The surface this nanobody covers is made of a strand, the loop leading into it, and one face of a neighbouring helix. It belongs to a TonB C-terminal domain-containing protein from candidate division NC10, and the sequence shown may be just one domain of that protein.

Target: MGRGAGDAGAGTGGASLAGVLRSIRTKIEQARIYPDAARREGIQGTVDLRFRIAADGSVEAMEILRSSGHRILDEASAQTIRRAAPYPRVPGWVRLPLSYRLDR

Starting nanobody: QVQLVESGGGLVQAGGSLRLSCAASGFTFEYNRMYWYRQAPGKEREWVAAIGLFDGKTEYADSVKGRFTISRDNAKNTVYLQMNSLKPEDTAVYYCYVPAYDDYWGQGTQVTVSA

Folding the sequences together gives this model.
Amino acid sequence: MGRGAGDAGAGTGGASLAGVLRSIRTKIEQARIYPDAARREGIQGTVDLRFRIAADGSVEAMEILRSSGHRILDEASAQTIRRAAPYPRVPGWVRLPLSYRLDR
Amino acid sequence: QVQLVESGGGLVQAGGSLRLSCAASGFTFEYNRMYWYRQAPGKEREWVAAIGLFDGKTEYADSVKGRFTISRDNAKNTVYLQMNSLKPEDTAVYYCYVPAYDDYWGQGTQVTVSA
């Protein structure tokens, strides 16, 4: 369960990197929730973030690269990344935007 | 710049307690899983405990389960290790560690447990 520095050696097991990254993105989008308070206030924006996946598939580290300008969206995005774990292991940082729009 | 500064080590008799602290700066503390490691003389560094992002899940090496407690204070950017029922085999330099940003380590704090 616990891990030290570096990788435990888990690989993607024959799946392509692009396919693994798509599955990660899909998990995150399926877990995304527009905060009710943000929707009521008309708050929109995009959070650009990156995260690292630990050997056990949990989130090991996260960084907001560009804030949406709204703490409620930034925090919701960080919590979504944590909540959608576990993830398939990929090396390095996974970067993606999370967008919150009300006018489709 | 990432900085990790451990404190709270010292000399203690077997059965005693110590609380280690690790003050962190230069990164978004609450968004990082934090770790404690230790290294006894002549041995390889070994994992002791971990705590997840935010107020995340705690995990422990079997050798310390039930005796050590990791915690974090995100407002103070500090991770703690409460060490109870200390044994001579717990004697080591204890390191705080964050894997992001080039696997950054603190300088360590010495814990010595006398029989």

Residues are numbered sequentially along each chain, with no antibody numbering scheme. The target's loop carries Asp56, Ser58 and Val59, its strand runs from Glu60 to Ile64, and its helix presents Ala78, Gln79 and Arg82. All structures and binding effects here are computed, and none is measured. Each mutant changes the binder and is compared with the best design so far.

## Mutant 1: Gly56Ser and Tyr97Arg

Gly56, in CDR2, only grazes the target's Arg82, and Tyr97, in CDR3, has no lasting contact with the target.

Predicted affinity increases, and both changes are carried forward. Ser56 still only grazes Arg82, and Arg97 finds no steady partner. The contacts do not explain the gain, and neither change can be credited alone.

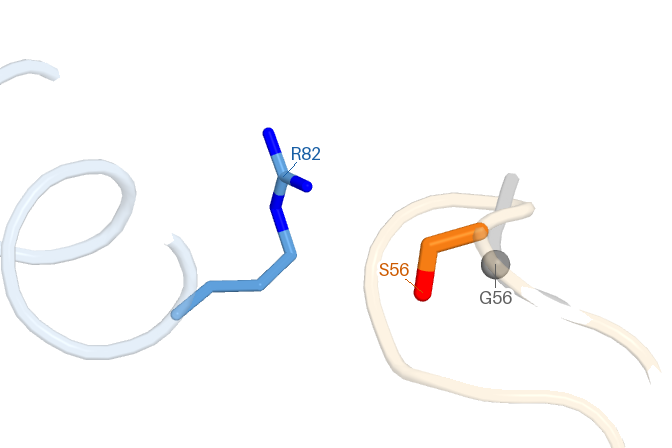
Gly56Ser beside the target's Arg82, with the old residue in gray, the new one in orange and target residues in blue. The close-ups each come from a single predicted structure, whose polar contacts are dashed; the discussion ignores those that don't recur across predictions.

## Mutant 2: Phe54Thr

Phe54, in CDR2, lies against Ala78, Gln79 and Arg82 of the target's helix.

Predicted binding is weaker, so Phe54 stays. Threonine just brushes Arg82, while the binder's Leu53 shifts its contact from the target's Met62 to Arg82. A short, polar side chain probably cannot cover the helix face.

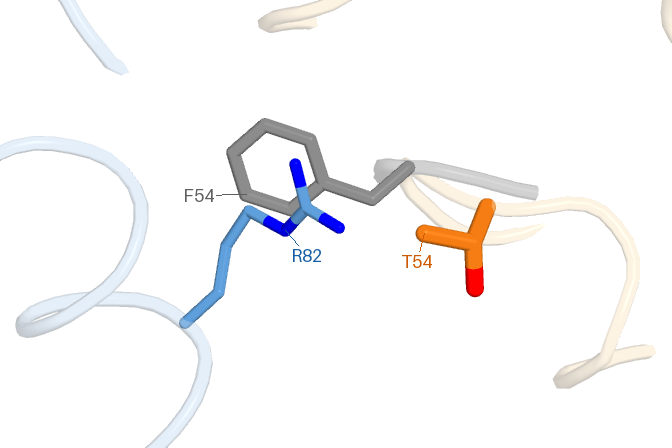
Phe54Thr near the target's Arg82, with the old binder laid onto the new pose.

## Mutant 3: Tyr101Asp

In the best design so far, Tyr101 of CDR3 rests against the target's Glu63 and hydrogen-bonds to it.

Predicted affinity decreases sharply, and the change is dropped. The mutant cannot be placed reliably on the target. Aspartate removes the ring and would bring a negative charge near Glu63, and either could be the cause.

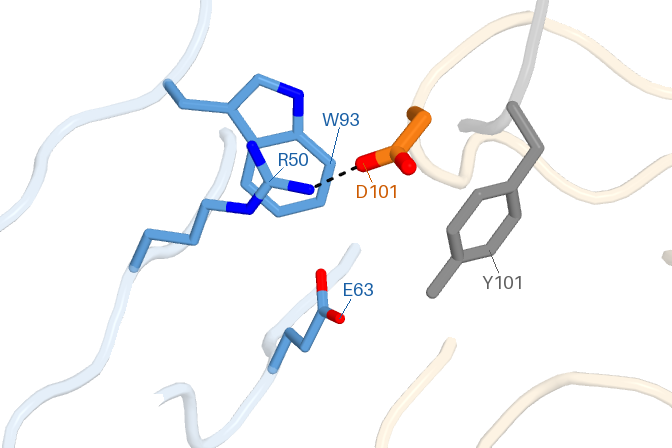
Tyr101Asp with the target's Arg50, Glu63 and Trp93.

## Mutant 4: Leu53Pro

Leu53, in CDR2, makes nonpolar contact with the target's Val59 and Met62.

With proline, predicted binding is much weaker, and Leu53 remains. No dependable binding position emerges. Proline has less reach and restricts the backbone, so it may distort CDR2 as well as giving up these contacts.

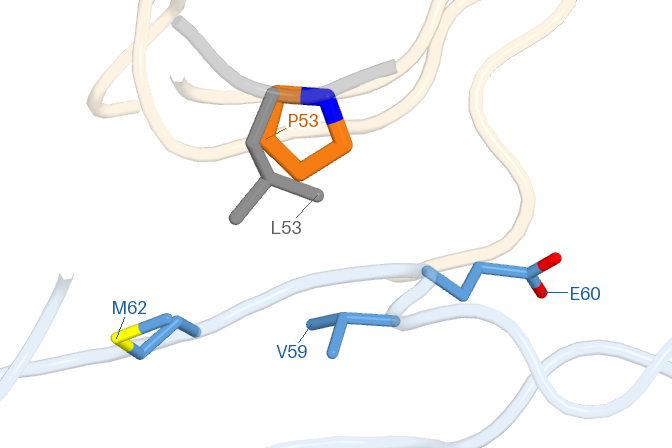
Leu53Pro laid onto the earlier pose, with the target's Val59, Glu60 and Met62.

## Mutant 5: Leu53Ile

The same leucine, touching the target's Val59 and Met62, becomes its isomer.

Predicted affinity increases, making this the best design so far. Ile53 keeps Val59 and meets Arg82 in place of Met62. Isoleucine is similarly hydrophobic but branches closer to the backbone, a shape that may fit better between the target's loop and helix.

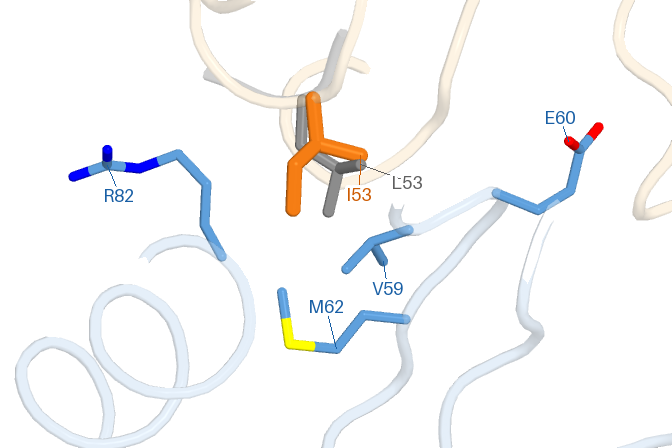
Leu53Ile with the target's Val59, Glu60, Met62 and Arg82.

## Mutant 6: Tyr31Gln

Tyr31, in CDR1, nestles against the target's Met62, Ile64 and Ala78, and its backbone hydrogen-bonds to that of Met62.

The result is a large decrease in predicted affinity, so tyrosine is kept. The arrangement of the complex becomes uncertain. A flexible, polar glutamine is probably a poor substitute for a broad ring on this nonpolar patch.

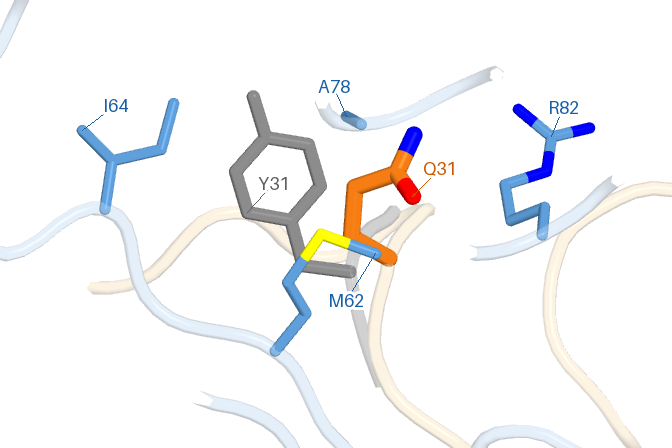
Tyr31Gln with the target's Met62, Ile64, Ala78 and Arg82.

## Mutant 7: Phe54Leu

Phe54 now touches the target's Met62 as well as Ala78, Gln79 and Arg82.

Predicted binding is stronger, and Leu54 joins the best design so far. It gives up Met62 but keeps the helix contacts, and the binder's Ser56 settles against Arg82. Leucine seems large enough to cover the helix, while its smaller bulk may let CDR2 sit closer.

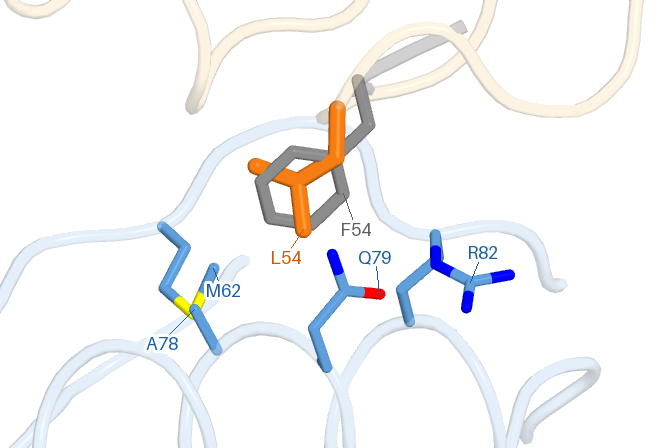
Phe54Leu with the target's Met62, Ala78, Gln79 and Arg82.

## Mutant 8: Ser56Gly

Ser56, now resting on the target's Arg82, returns to glycine.

Predicted affinity is essentially unchanged, and serine is retained. Gly56 only skims Arg82, so that contact appears to add little. This hints that Tyr97Arg mattered more in mutant 1, although the surrounding residues have since changed.

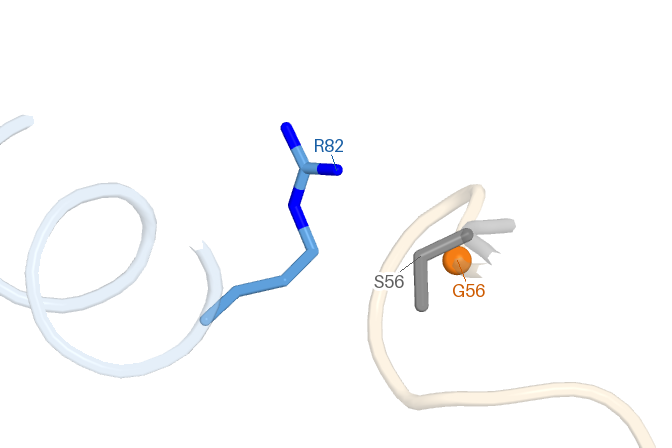
Ser56Gly beside the target's Arg82.

## Mutant 9: Leu54Ser and Ser56Asn

Leu54 covers the target's Ala78, Gln79 and Arg82, and Ser56 also touches Arg82.

Predicted binding becomes far weaker, and neither change is kept. Ser54 hardly reaches Arg82 and Asn56 has no stable contact, though the binder's Asn32 moves against the target's Ala61. Uncovering the helix is a likely cause, as with Thr54, but Asn56 may contribute.

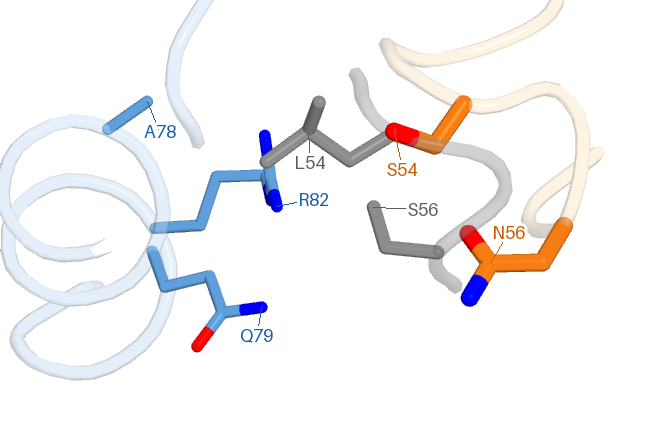
Leu54Ser and Ser56Asn with the target's Ala78, Gln79 and Arg82.

## Mutant 10: Leu54Gln and Tyr101Asn

Leu54 sits on the target's helix. Tyr101 hydrogen-bonds to the target's Glu63 and lies against both it and Trp93.

Together these changes greatly decrease predicted affinity, and both are discarded. The binder has no well-defined placement. Polar amides replace a hydrophobic side chain and a ring, probably weakening both sites, but their effects cannot be separated.

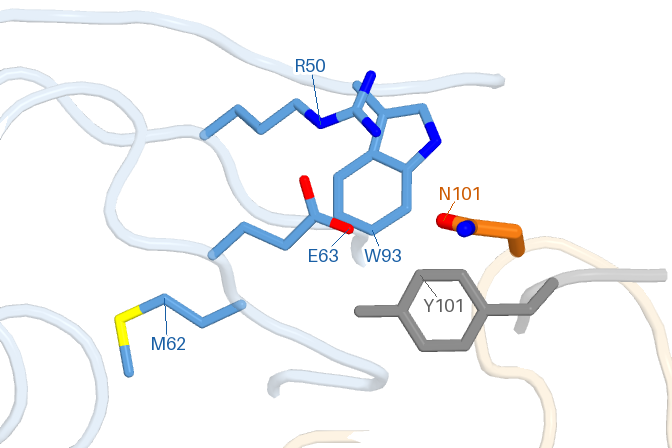
Tyr101Asn laid onto the earlier pose, with the target's Arg50, Met62, Glu63 and Trp93.

## Mutant 11: Arg33Gln and Leu54Phe

Arg33, in CDR1, forms a salt bridge with the target's Asp56 and a hydrogen bond with Ser58. It also leans on Glu60, and their backbones hydrogen-bond. Leu54 contacts the target's helix.

Predicted binding is much weaker, and the pair is set aside. The modelled complex is unreliable. Earlier designs tolerate Phe54, so suspicion falls mainly on glutamine, which cannot form the salt bridge.

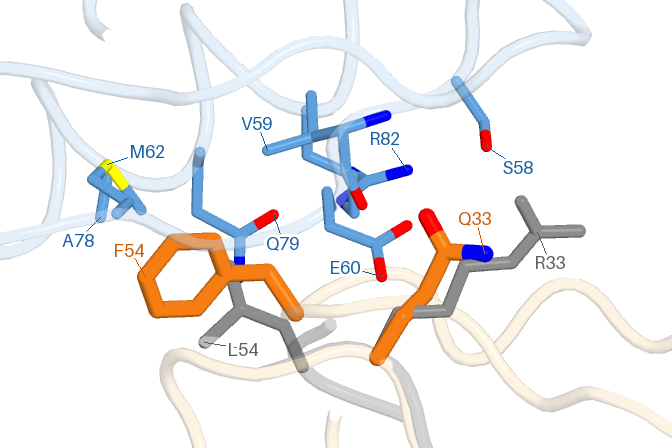
Arg33Gln and Leu54Phe laid onto the earlier pose, with the target's Ser58, Glu60, Ala78, Gln79 and Arg82.

## Mutant 12: Asn32Leu and Arg33Ser

Asn32, in CDR1, lightly touches the target's Glu60 and Ala61, while Arg33 reaches Asp56, Ser58 and Glu60.

Predicted affinity decreases steeply, and neither change survives. No convincing complex is found. Serine lacks arginine's length and charge, which could be explanation enough, though Leu32 may share the blame.

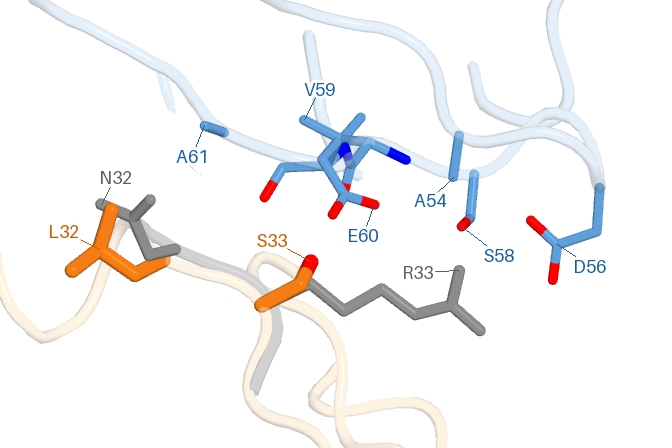
Asn32Leu and Arg33Ser laid onto the earlier pose, with the target's Asp56, Ser58, Glu60 and Ala61.

## Mutant 13: Tyr31Leu and Leu54Tyr

Tyr31 spans the target's Met62, Ile64 and Ala78, and Leu54 meets Ala78, Gln79 and Arg82.

For this pair, predicted binding is far weaker, so both are dropped. Leu31 keeps its contact and backbone hydrogen bond with Met62 but loses Ile64 and Ala78. Tyr54 loses Arg82. Leucine may be too small for the first site and tyrosine ill-fitting at the second, but neither is tested alone.

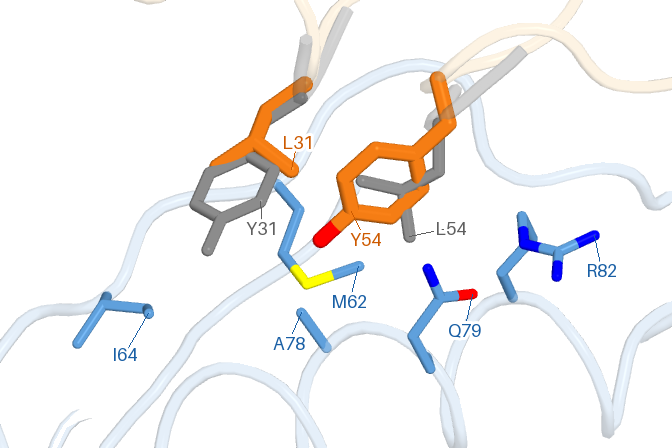
Tyr31Leu and Leu54Tyr with the target's Met62, Ile64, Ala78, Gln79 and Arg82.

## Mutant 14: Asn32Arg

Asn32 makes only glancing contact with the target's Glu60 and Ala61.

Predicted affinity decreases, and asparagine stays. Arg32 does lie against Ala61, hydrogen-bond to the Met62 backbone and form a salt bridge with Glu63. However, the binder's Tyr101 loses its hydrogen bond to Glu63, and its Tyr35 no longer presses against the target's Glu60. The new interactions apparently fail to repay those they displace.

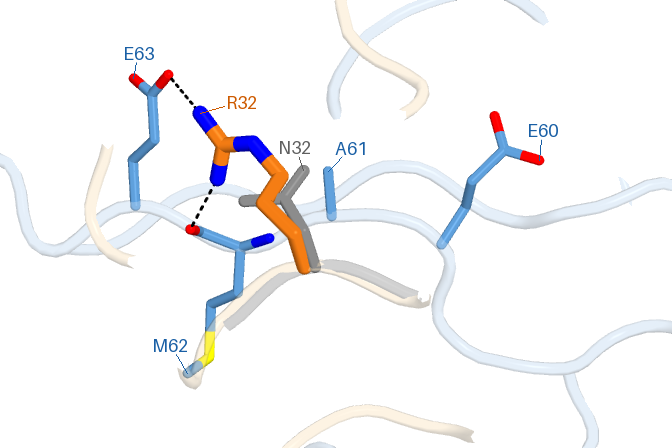
Asn32Arg with the target's Glu60, Ala61, Met62 and Glu63.

## Mutant 15: Arg33Val

Here Arg33, partner of the target's Asp56, Ser58 and Glu60, is changed on its own.

A large decrease in predicted affinity follows, and arginine is kept. The binder's position is left in doubt. Valine's short, nonpolar side chain can make neither the salt bridge nor the bond to Ser58, which probably accounts for the loss.

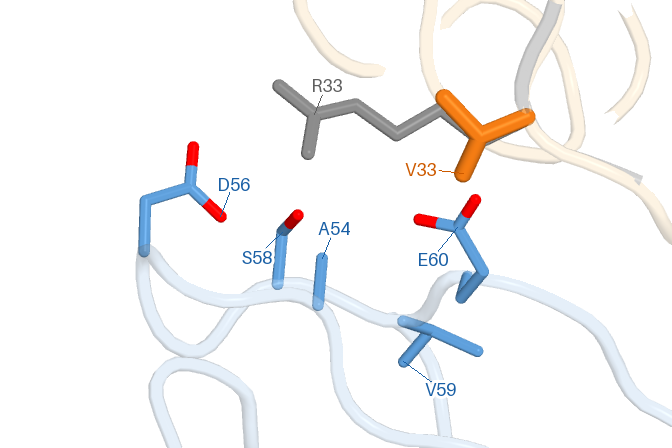
Arg33Val laid onto the earlier pose, with the target's Asp56, Ser58 and Glu60.

## Mutant 16: Arg33Tyr and Ile53Val

Arg33 pairs with the target's Asp56, and Ile53 touches the target's Val59 and Arg82.

Predicted binding is much weaker, and neither is adopted. The mutant yields no trustworthy pose. Tyrosine is long and can hydrogen-bond, but lacks the positive charge that Asp56 seems to call for. Any effect of the smaller Val53 is hidden.

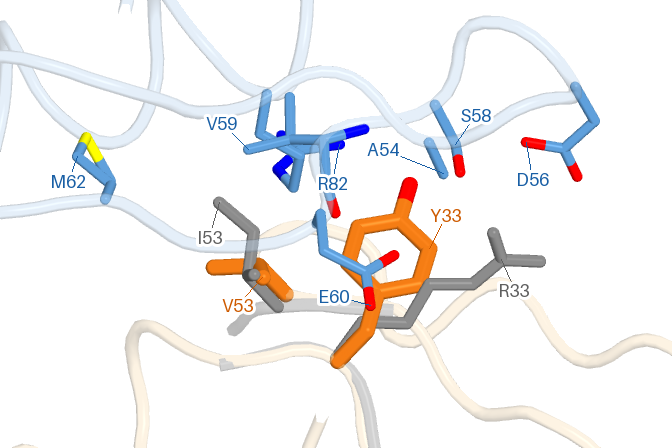
Arg33Tyr and Ile53Val laid onto the earlier pose, with the target's Asp56, Ser58, Val59 and Arg82.

## Mutant 17: Tyr31Ala

Tyr31 lays its ring over the target's Met62, Ile64 and Ala78, and bonds to Met62 through its backbone.

Predicted affinity decreases greatly, so Tyr31 remains. The complex cannot be modelled with confidence. Alanine could in principle make the same backbone bond, which suggests that the ring's coverage is what matters.

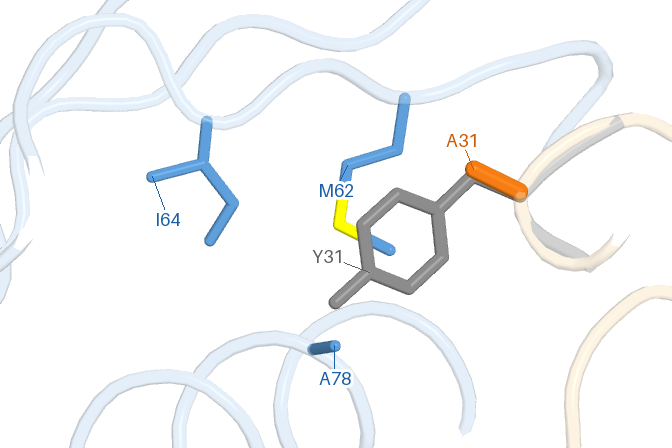
Tyr31Ala laid onto the earlier pose, with the target's Met62, Ile64 and Ala78.

## Mutant 18: Arg33Ala

Arg33, which engages the target's Asp56, Ser58 and Glu60, is trimmed to a methyl group.

Far weaker binding is predicted, and the change is rejected. No clear binding mode remains. Alanine is unlikely to clash, so the loss probably reflects arginine's missing interactions.

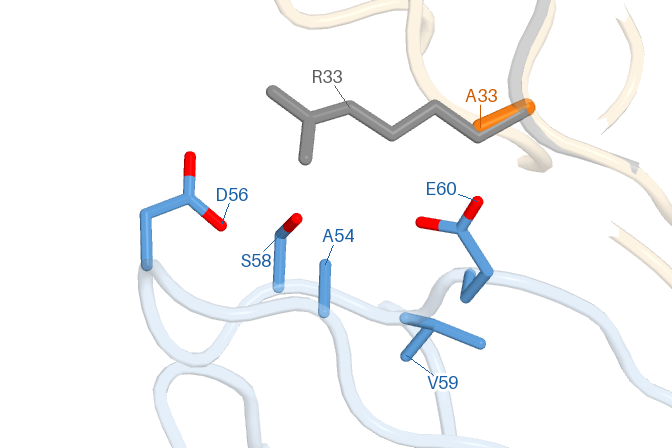
Arg33Ala laid onto the earlier pose, with the target's Asp56, Ser58 and Glu60.

## Mutant 19: Asn32Gly

Asn32, which brushes the target's Glu60 and Ala61, loses its side chain.

Predicted binding is weaker, and Asn32 is retained. Glycine makes the same faint contacts, and the binder's Tyr101 gains one with Ala61, so contacts do not explain the loss. Glycine may leave CDR1 too flexible.

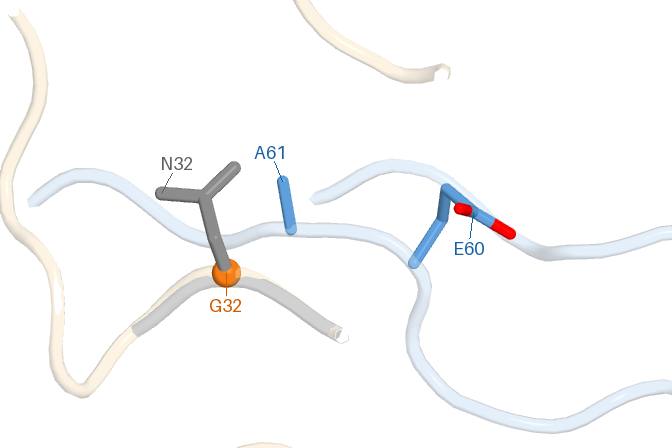
Asn32Gly with the target's Glu60 and Ala61.

## What this target wants

The best design overall is mutant 7, which carries Leu53Ile, Phe54Leu, Gly56Ser and Tyr97Arg. Its predicted binding is much stronger than the starting nanobody's, and its interface is modelled with confidence.

Final nanobody: QVQLVESGGGLVQAGGSLRLSCAASGFTFEYNRMYWYRQAPGKEREWVAAIGILDSKTEYADSVKGRFTISRDNAKNTVYLQMNSLKPEDTAVYYCRVPAYDDYWGQGTQVTVSA

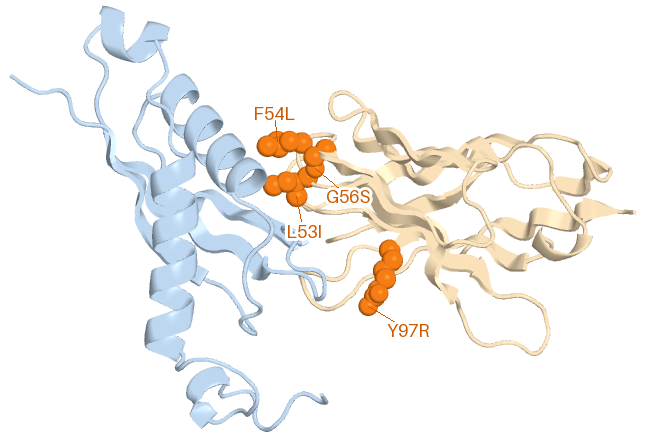
The final complex, with the target in pale blue, the binder in pale orange and side chains that differ from the start as orange spheres.

The predictions favor a binder that holds the target's strand through backbone hydrogen bonds from positions 31 and 33, with well-matched side chains at both. Position 31 needs a broad ring, here tyrosine, over the target's Met62, Ile64 and Ala78. Position 33 needs arginine to reach the target's Asp56 and Ser58. Further along the strand, the binder's Tyr101 suits the target's Glu63 and Trp93. The binder's Tyr35 and Pro99 also contact the target's Glu60, but their importance is untested.

In CDR2, the predictions favor medium-sized hydrophobic side chains: isoleucine at 53 against the target's Val59 and Arg82, and leucine at 54 across the helix. Position 56 accepts serine or glycine, while asparagine is the best of those tried at 32.

They disfavor short polar residues at 54, proline at 53, aspartate at 101, and any tested replacement of Tyr31 or Arg33. Even a new salt bridge can accompany weaker predicted binding when it disturbs the contacts already in place.